The target is the 1,6-anhydro-N-acetylmuramyl-L-alanine amidase AmpD from Pseudomonadota.

Target sequence: MPIDQGWLEGARRLVSPNQDVRPEGEISLLVLHSISLPPGQFSGDAIERLFTNRLDAEAHPYFAAISGLRVSAHLLIRRDGGCVQFVPFTARAWHAGRSWWRDGQRWRRALNDFSVGIELEGMR

Starting nanobody, numbered sequentially along the chain: QVQLQESGGGSVQPGGSLTLSCAASGYTDSIYAVGWFRQAPGKENEGVAAINTRSGKATYADSVKGRFTISRDNAKDTVYLRMNSLKPEDTAIYYCASLSVDDASGSIHQYWGQGTQVTVSS

Co-folded model of the target and the binder:
């Protein structure tokens, strides 16, 4: 799918406030995550609500426990194949905070700074 | 990485009590919230109770309020579900699930236990 200024043209855009500037502008890593929300459920829009700070804390006891989170990913690929983009690839999403990665001869922290985060709706 | 293991399931008569444990191991400092979920035959997965590990706040489904208590022992990385006044409709496989995040710039990782059977029958 074509990319226009960091946005995937085939994806539904749902802009997340949980983004900021990439400090170096580097994009050199793809990180895949899996998510279901509530855990084990694969319908509804809870993941979209979480990543846009609109999770309904009263709808589920688990949502009440996590409603203070400020997190995002670049893309969500839903179980039906639907694709939602929350953050342009040129911006930093909040998906891999205190993580480490070996880049050849060095260890790197703060994967958010140089990675694209894709959430796959599912259970691992 | 975090691993979760449930224990404490079994068979009890109506009105009985059980305590489930969800023991976490691995990178447990990253755990932000833990929830208990249950799956009965022919029913949707139901959230039962959850606890925020940072604030200690516990929340419950209406169907279990006043009967079930979720708690956490931070020193043992274990979350408990104390179930009192059990009813036949509480019969299910009970799962714990955790969400791990960093506070300010978070990554989201979800982990599941394998489940433990609770059966309430006369």
């Amino acid at each position: 799918m074509p990319i226009d200024q960091g946005w995937l043209e085939g994806a539904r855009r749902l802009v997340s406030p949980n983004q900021d500037v990439r400090p170096e502008g580097e994009i050199s890593l793809l990180v895949l995550h899996s998510i279901s929300l509530p855990p084990g459920q694969f319908s509804g829009d809870a993941i979209e609500r979480l990543f846009t700070n609109r999770l309904d804390a009263e709808a589920h006891p688990y949502f009440a426990a996590i409603s203070g989170l400020r997190v995002s990913a670049h893309l969500l690929i839903r179980r039906d194949g639907g694709c939602v983009q929350f953050v342009p690839f040129t911006a930093r999403a909040w998906h891999a905070g205190r993580s480490w990665w070996r880049d050849g001869q060095r260890w790197r922290r703060a994967l958010n700074d140089f990675s694209v985060g894709i959430e796959l709706e599912g259970m691992r | 990485q975090v691993q979760l293991q449930e224990s404490g399931g079994g068979s009890v008569q109506p009105g009985g009590s059980l305590t489930l444990s969800c023991a976490a191991s691995g990178y447990t400092d990253s755990i932000y919230a833990v929830g208990w979920f249950r799956q009965a035959p022919g029913k949707e997965n139901e959230g039962v109770a959850a606890i925020n590990t940072r604030s200690g706040k516990a929340t419950y489904a209406d169907s279990v309020k006043g009967r079930f208590t979720i708690s956490r022992d931070n020193a043992k990385d274990t979350v408990y579900l104390r179930m009192n006044s059990l009813k036949p409709e509480d019969t299910a496989i009970y799962y714990c699930a955790s969400l791990s995040v960093d506070d300010a710039s978070g990554s989201i990782h979800q982990y599941w236990g394998q489940g433990t059977q609770v059966t309430v029958s006369s």

The structures and binding effects described here, however plausible, were computed rather than measured.

Step 1 combined Ala33Met in CDR1 with Gly106Trp and Ser107Leu in CDR3, and it underperformed the starting design in silico by a wide margin. Ser107 had rested against the target's His95, while Ala33 and Gly106 only grazed the target. With all three enlarged, no reliable binding arrangement emerged. Crowding was a possible cause, but no single change could be blamed. The starting sequence remained the working design.

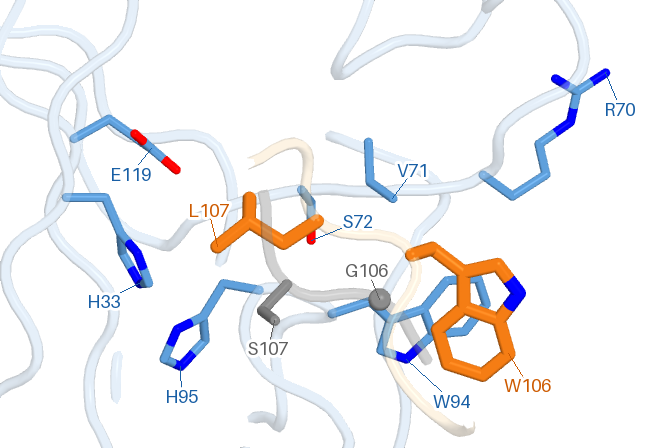
Ser107Leu and Gly106Trp near the target's His33, Trp94 and His95, with old side chains in gray, new ones in orange and target residues in blue. The close-ups each come from a single predicted structure, whose polar contacts are dashed; a bond that most other predictions lack is treated as absent in the text.

Step 2 made Ile51Arg and Thr59Arg in CDR2 and Ile108Ser in CDR3, and predicted affinity decreased. Position 51 stayed peripheral. Arg59 still lay against the target's Pro61 and Ala64 but lacked threonine's hydrogen bond to the Pro61 backbone. Ile108 had packed against the target's Ile35 and Val71, contacts that the small, polar serine gave up. Losing this hydrophobic fit may have contributed, and the set was discarded.

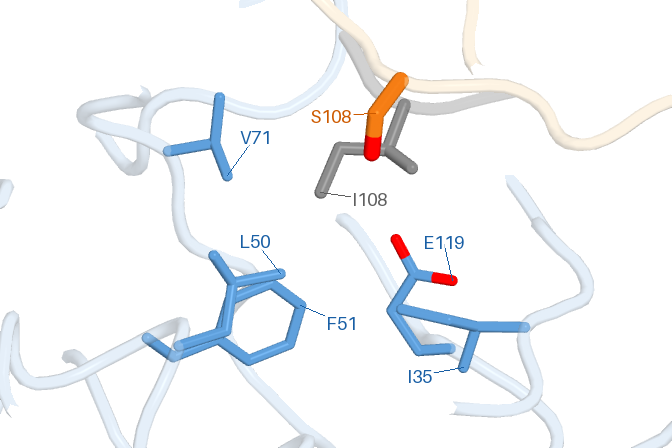
Ile108Ser beside the target's Ile35, Leu50 and Val71.

In step 3, Ser107Pro in CDR3 outperformed the working design in silico. Where serine had contacted the target's His95, proline packed against Ala96. Elsewhere, binder Asp103 gained a salt bridge to target Arg98, binder Ala104 a backbone hydrogen bond to target Arg70, and binder Ala33 a contact with target Ala65. Binder Gln110 and Trp112 lost their packing against target Ile35 and Gly40, respectively. Proline restricts the backbone, so it may have favored a loop shape better matched to this surface. Pro107 was carried forward.

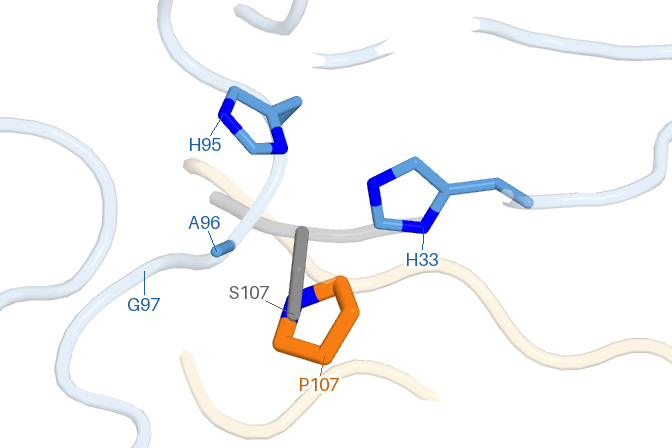
Ser107Pro beside the target's His95, Ala96 and Gly97.

Step 4 introduced Ser105Arg in CDR3, which left predicted affinity essentially unchanged. Serine had made a backbone hydrogen bond with the target's Gly97. Arginine instead lay against Trp94 and formed a salt bridge with Asp20, but it also approached the target's positively charged Arg92. Attraction and repulsion may have roughly cancelled, and Ser105 was retained.

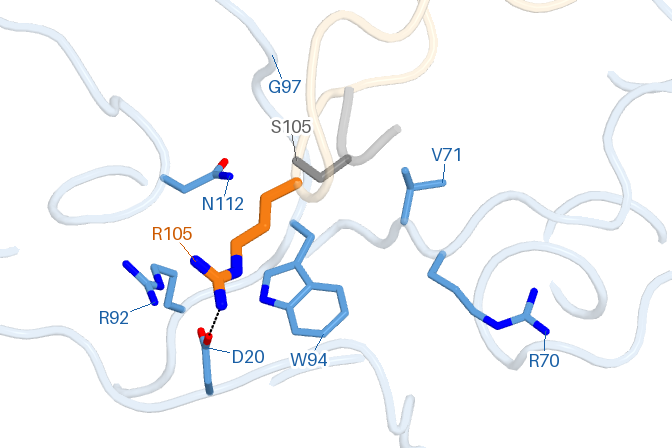
Ser105Arg among the target's Asp20, Arg92, Trp94 and Gly97.

With Thr59Tyr in CDR2, step 5 increased predicted affinity. Tyrosine gave up the hydrogen bond to the backbone of the target's Pro61, but kept the packing against Pro61 and Ala64 and extended it to Ala65. A broad aromatic ring suits such a patch of small, nonpolar helical residues, which probably explained the gain. The new contacts that binder Ala33 and Ala104 had made in step 3 disappeared. Tyr59 joined Pro107 in the working design.

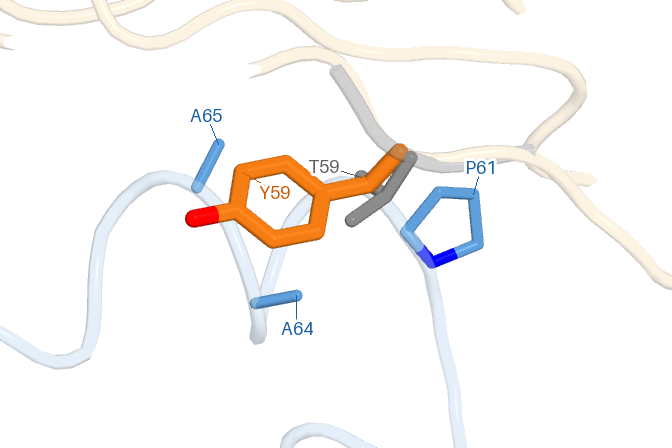
Thr59Tyr against the target's Pro61, Ala64 and Ala65.

Step 6 tested Ala50Val in CDR2, and predicted affinity decreased sharply. Alanine had fitted against the target's Pro61 and Tyr62. Valine kept both and reached Ala65, while binder Leu99 and Pro107 gained packing against target Tyr62 and His95, respectively. These added contacts did not explain the loss, although a branched side chain may have been too bulky for the space beside the helix. Ala50 stayed.

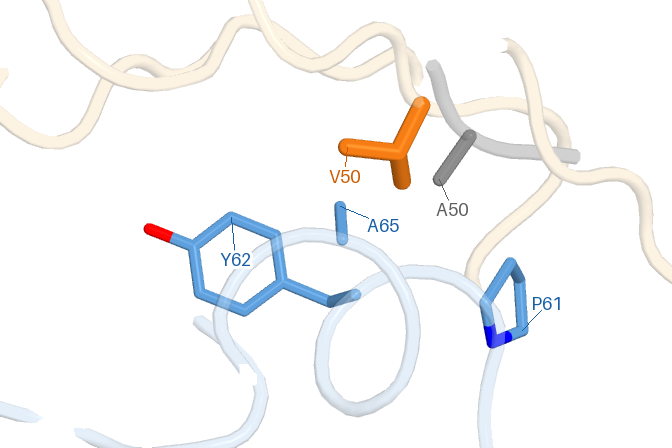
Ala50Val against the target's Pro61, Tyr62 and Ala65.

Step 7 brought Ser105Arg into the CDR3 of the design carrying Tyr59, and the two performed about equally in silico. Serine made only glancing contacts here. Arginine again met the target's Asp20, Arg92 and Trp94, and its backbone formed hydrogen bonds with His95, Gly97 and Asn112. Even this richer network brought no net predicted benefit, perhaps because of the nearby like charge or the cost of ordering a flexible side chain. The change was not adopted.

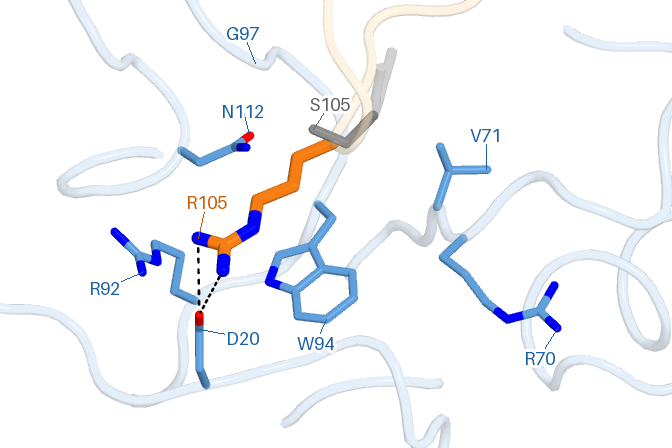
Ser105Arg near the target's Asp20, Arg92, Trp94 and Asn112.

Step 8 joined the CDR2 reversion Tyr59Thr to Ser105Thr and Gln110Asp in CDR3, and it strongly underperformed the working design in silico. Thr59 recovered its hydrogen bond to the target's Pro61 but lost Ala65, and binder Ala50 also lost contact with Pro61. Thr105 packed against target Trp94, while Asp110, like the glutamine before it, hydrogen bonded to target Ser36. Given step 5, removing tyrosine probably accounted for part of the decline. None of the changes was kept.

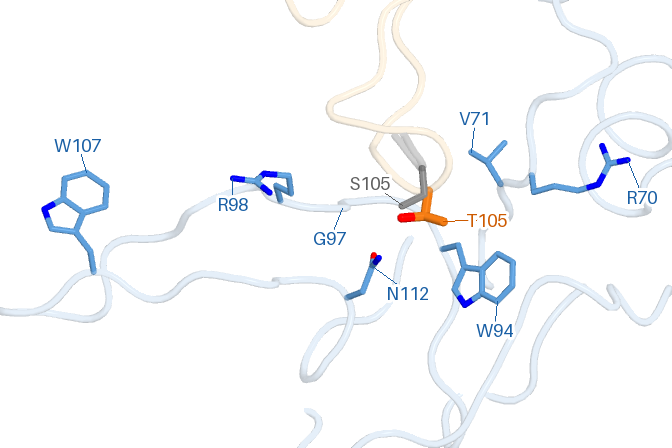
Ser105Thr near the target's Val71, Trp94 and Gly97.

In step 9, Ala50Asn in CDR2 accompanied Asp103Tyr and Ser105Thr in CDR3. Predicted affinity decreased steeply, and the nanobody could not be placed on the target with confidence. Ala50 had nestled against the target's Pro61 and Tyr62, and Asp103 had touched Gly97 and hydrogen bonded to the Arg98 backbone. Enlarging position 50 echoed step 6, but the effects could not be separated, and the working design stood.

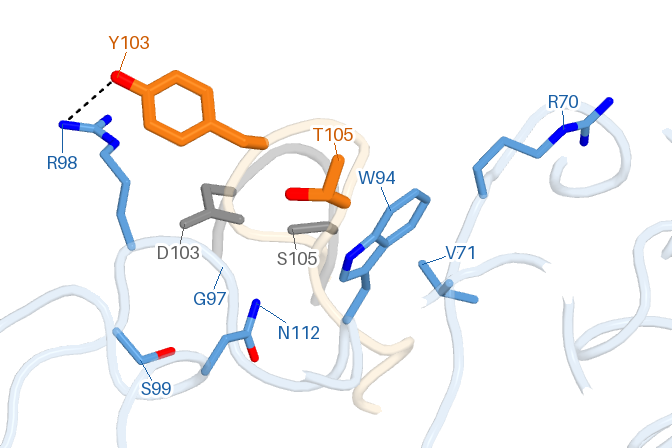
Ser105Thr and Asp103Tyr near the target's Trp94, Gly97 and Arg98.

Step 10 altered each loop, with Tyr32Leu in CDR1, Asn52Leu in CDR2 and Gly106Asp in CDR3. The variant underperformed severely in silico and yielded no dependable model of the complex. Tyr32 had covered the target's Ile66 and Leu69, Asn52 had hydrogen bonded to the Ala65 backbone, and Gly106 had paired with the Gly97 backbone. A leucine side chain cannot form asparagine's hydrogen bond, but any of the changes could have been responsible. All were dropped.

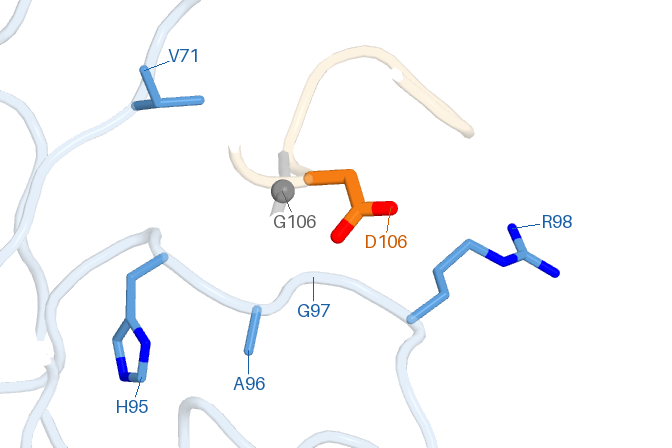
Gly106Asp near the target's His95, Ala96 and Gly97.

Step 11 made Gly106Asn alone in CDR3, and predicted affinity decreased. The backbone hydrogen bond to the target's Gly97 vanished, and asparagine merely brushed His95 and Ala96. Glycine can adopt conformations and make close approaches that are difficult for other residues. A need for that freedom would also fit the results with tryptophan and aspartate at this position. Gly106 was preserved.

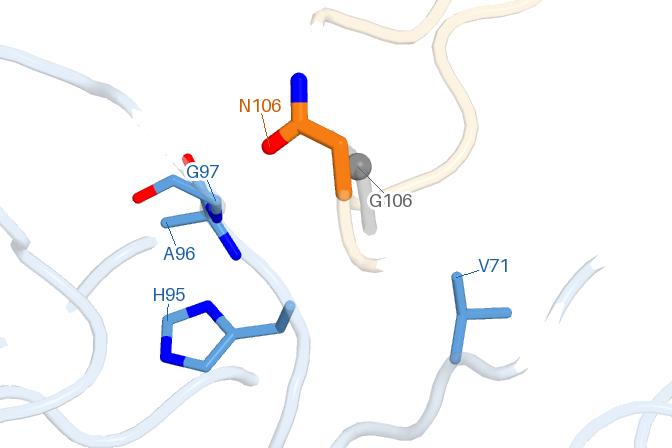
Gly106Asn near the target's Val71, His95, Ala96 and Gly97.

Step 12 grouped Tyr32Arg and Gly35Ala in CDR1 with Ser105Gly in CDR3, and it underperformed in silico. Arg32 lost tyrosine's packing against the target's Ile66 and Leu69, a nonpolar patch poorly suited to a charge. Ala35 gained contact with target Tyr62 as binder Ala50 lost it, and binder Ala97 lost target Pro39. Gly105 made backbone hydrogen bonds along target His95 to Gly97. The lost hydrophobic packing may have outweighed these gains, and the set was rejected.

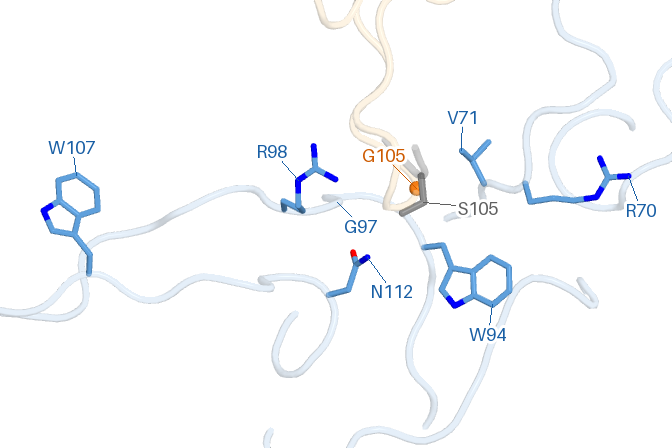
Ser105Gly near the target's Trp94, Gly97 and Arg98.

The change in step 13 was Asp103Ser in CDR3, which decreased predicted affinity. Aspartate had packed against the target's Gly97 and hydrogen bonded to the Arg98 backbone, whereas serine only skimmed both residues. A carboxylate accepts hydrogen bonds well and complements a nearby arginine, so its removal plausibly loosened this part of the loop. Asp103 remained.

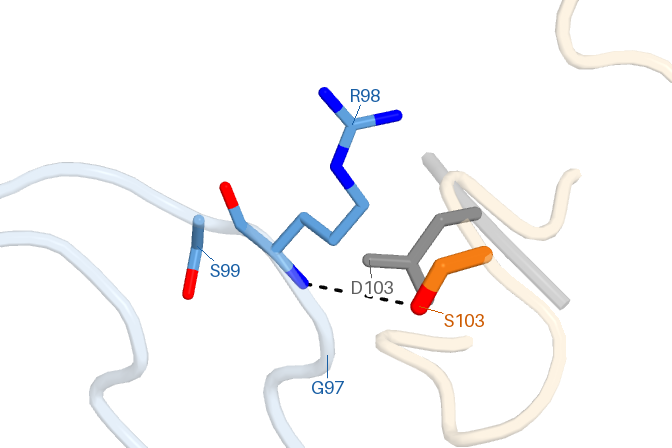
Asp103Ser beside the target's Gly97, Arg98 and Ser99.

Step 14 shortened a CDR3 side chain with Ile108Val and underperformed the working design in silico. Isoleucine had by then only light contact with the target's Ser34, Leu50, Leu69 and Val71, while valine packed against Val71. The contacts offered no clear explanation. Together with step 2, the result suggested that isoleucine's size suited this largely nonpolar site, and it was retained.

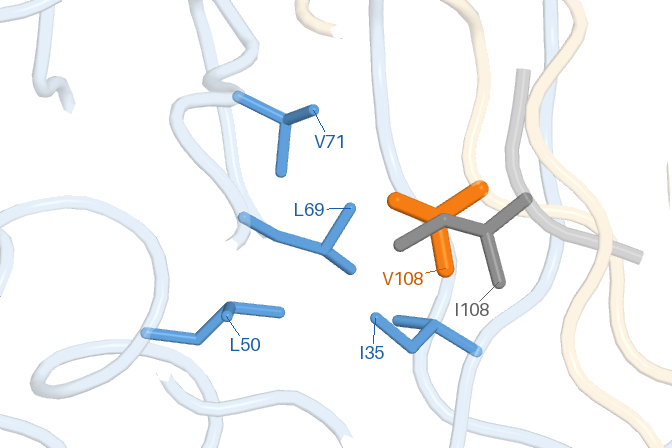
Ile108Val among the target's Ile35, Leu50, Leu69 and Val71.

In step 15, Ser98Arg in CDR3 made no appreciable difference to predicted affinity. Both side chains lay at the fringe of the target's Tyr62, and the only gain was packing between binder Asn52 and target Ala65. The position apparently tolerated a large, charged residue because it took little part in the interface. The working design kept serine.

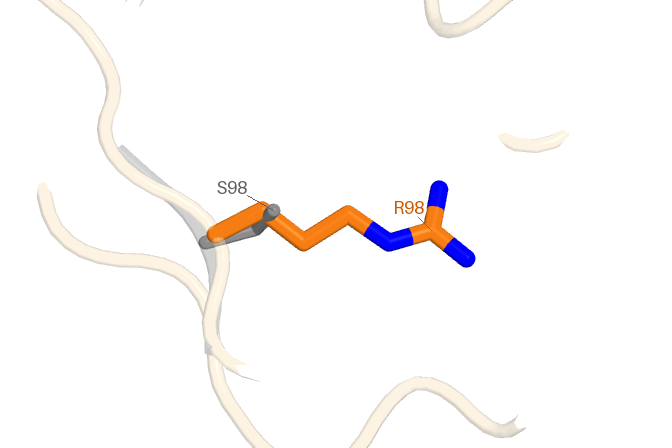
Ser98Arg in the binder, with no target residue close enough to be drawn.

Step 16 combined Ala104Asp, Ser105Gly and Gln110Glu in CDR3, and predicted affinity decreased. Ala104 had made no lasting contact, and aspartate only grazed the target's Gly97. Gly105 again bonded to the backbone of target His95 to Gly97, and Glu110 hydrogen bonded to and packed against target Ser36. Binder Leu99 gained contact with target Tyr62, but framework Trp112 lost target Met123. Neither added acid found a salt bridge, which may have left the cost of shedding water unpaid. The changes were set aside.

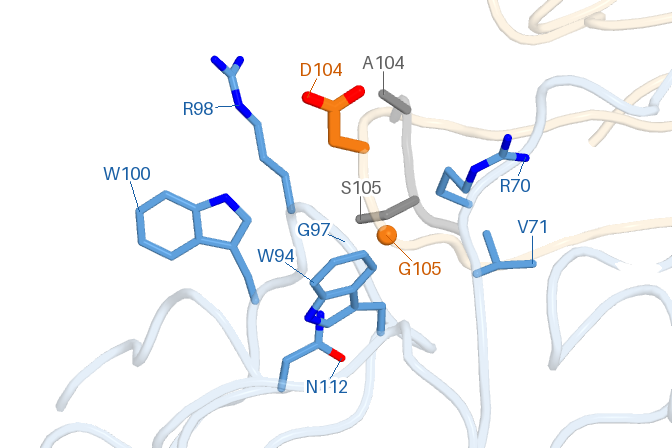
Ser105Gly and Ala104Asp near the target's Trp94, Gly97 and Arg98.

Step 17 combined Val101Ile, Ala104Asp and Ser105Arg in CDR3, and predicted affinity increased. Ile101, like valine, touched the target's Leu69 only lightly, and it also brushed Val71. Asp104 now formed a salt bridge with target Arg98. Arg105 packed against target Trp94 and Arg98, and its backbone hydrogen bonded to His95, Ala96, Gly97 and Asn112. Asp104 may have offset the repulsion between the two arginines while Arg105 anchored the loop. Such cooperation would fit the earlier results, in which neither change brought a gain without the other, but a contribution from Ile101 could not be excluded. All three were adopted.

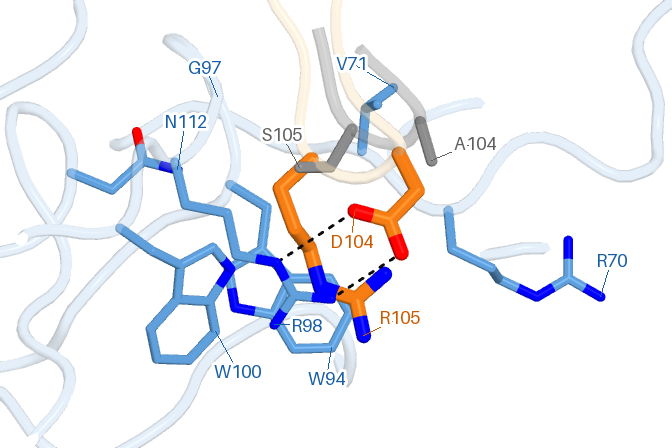
Ser105Arg and Ala104Asp near the target's Trp94, Gly97, Arg98 and Asn112.

The best design overall therefore carried Thr59Tyr, Val101Ile, Ala104Asp, Ser105Arg and Ser107Pro. It greatly outperformed the starting nanobody in silico, and its interface was modelled with confidence.

Final sequence: QVQLQESGGGSVQPGGSLTLSCAASGYTDSIYAVGWFRQAPGKENEGVAAINTRSGKAYYADSVKGRFTISRDNAKDTVYLRMNSLKPEDTAIYYCASLSIDDDRGPIHQYWGQGTQVTVSS

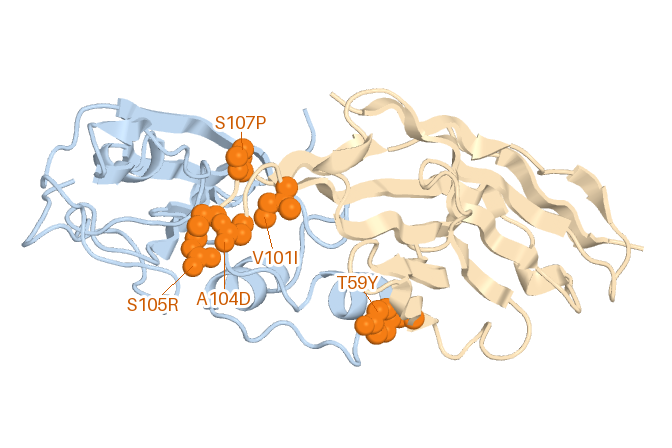
The final complex, with the target in pale blue, the binder in pale orange and side chains that differ from the start as orange spheres.

The predictions favored a binder that covered the target's surface from Pro61 to Leu69 with closely fitted, mostly nonpolar side chains: tyrosines at binder positions 32 and 59, leucine at 99 and a small alanine at 50, with Asn52 supplying a hydrogen bond. Framework Phe37 and Trp112, together with Ala97, enclosed the target's Pro39. Binder Asn45 and Gln110 added hydrogen bonds to target Gln41 and Ser36.

Along the target's Trp94 to Arg98, the predictions favored a CDR3 shaped for backbone pairing, with glycine at 106, proline at 107 and isoleucine at 108. Aspartates at 103 and 104 complemented the target's Arg98, and arginine at 105 was favored only in combination with Asp104 and Ile101. The predictions argued against enlarging binder positions 50 or 106, shortening Ile108, or removing Asp103 or Tyr59, and less directly against replacing Tyr32. Extra contacts or charges alone were no reliable guide to higher predicted affinity.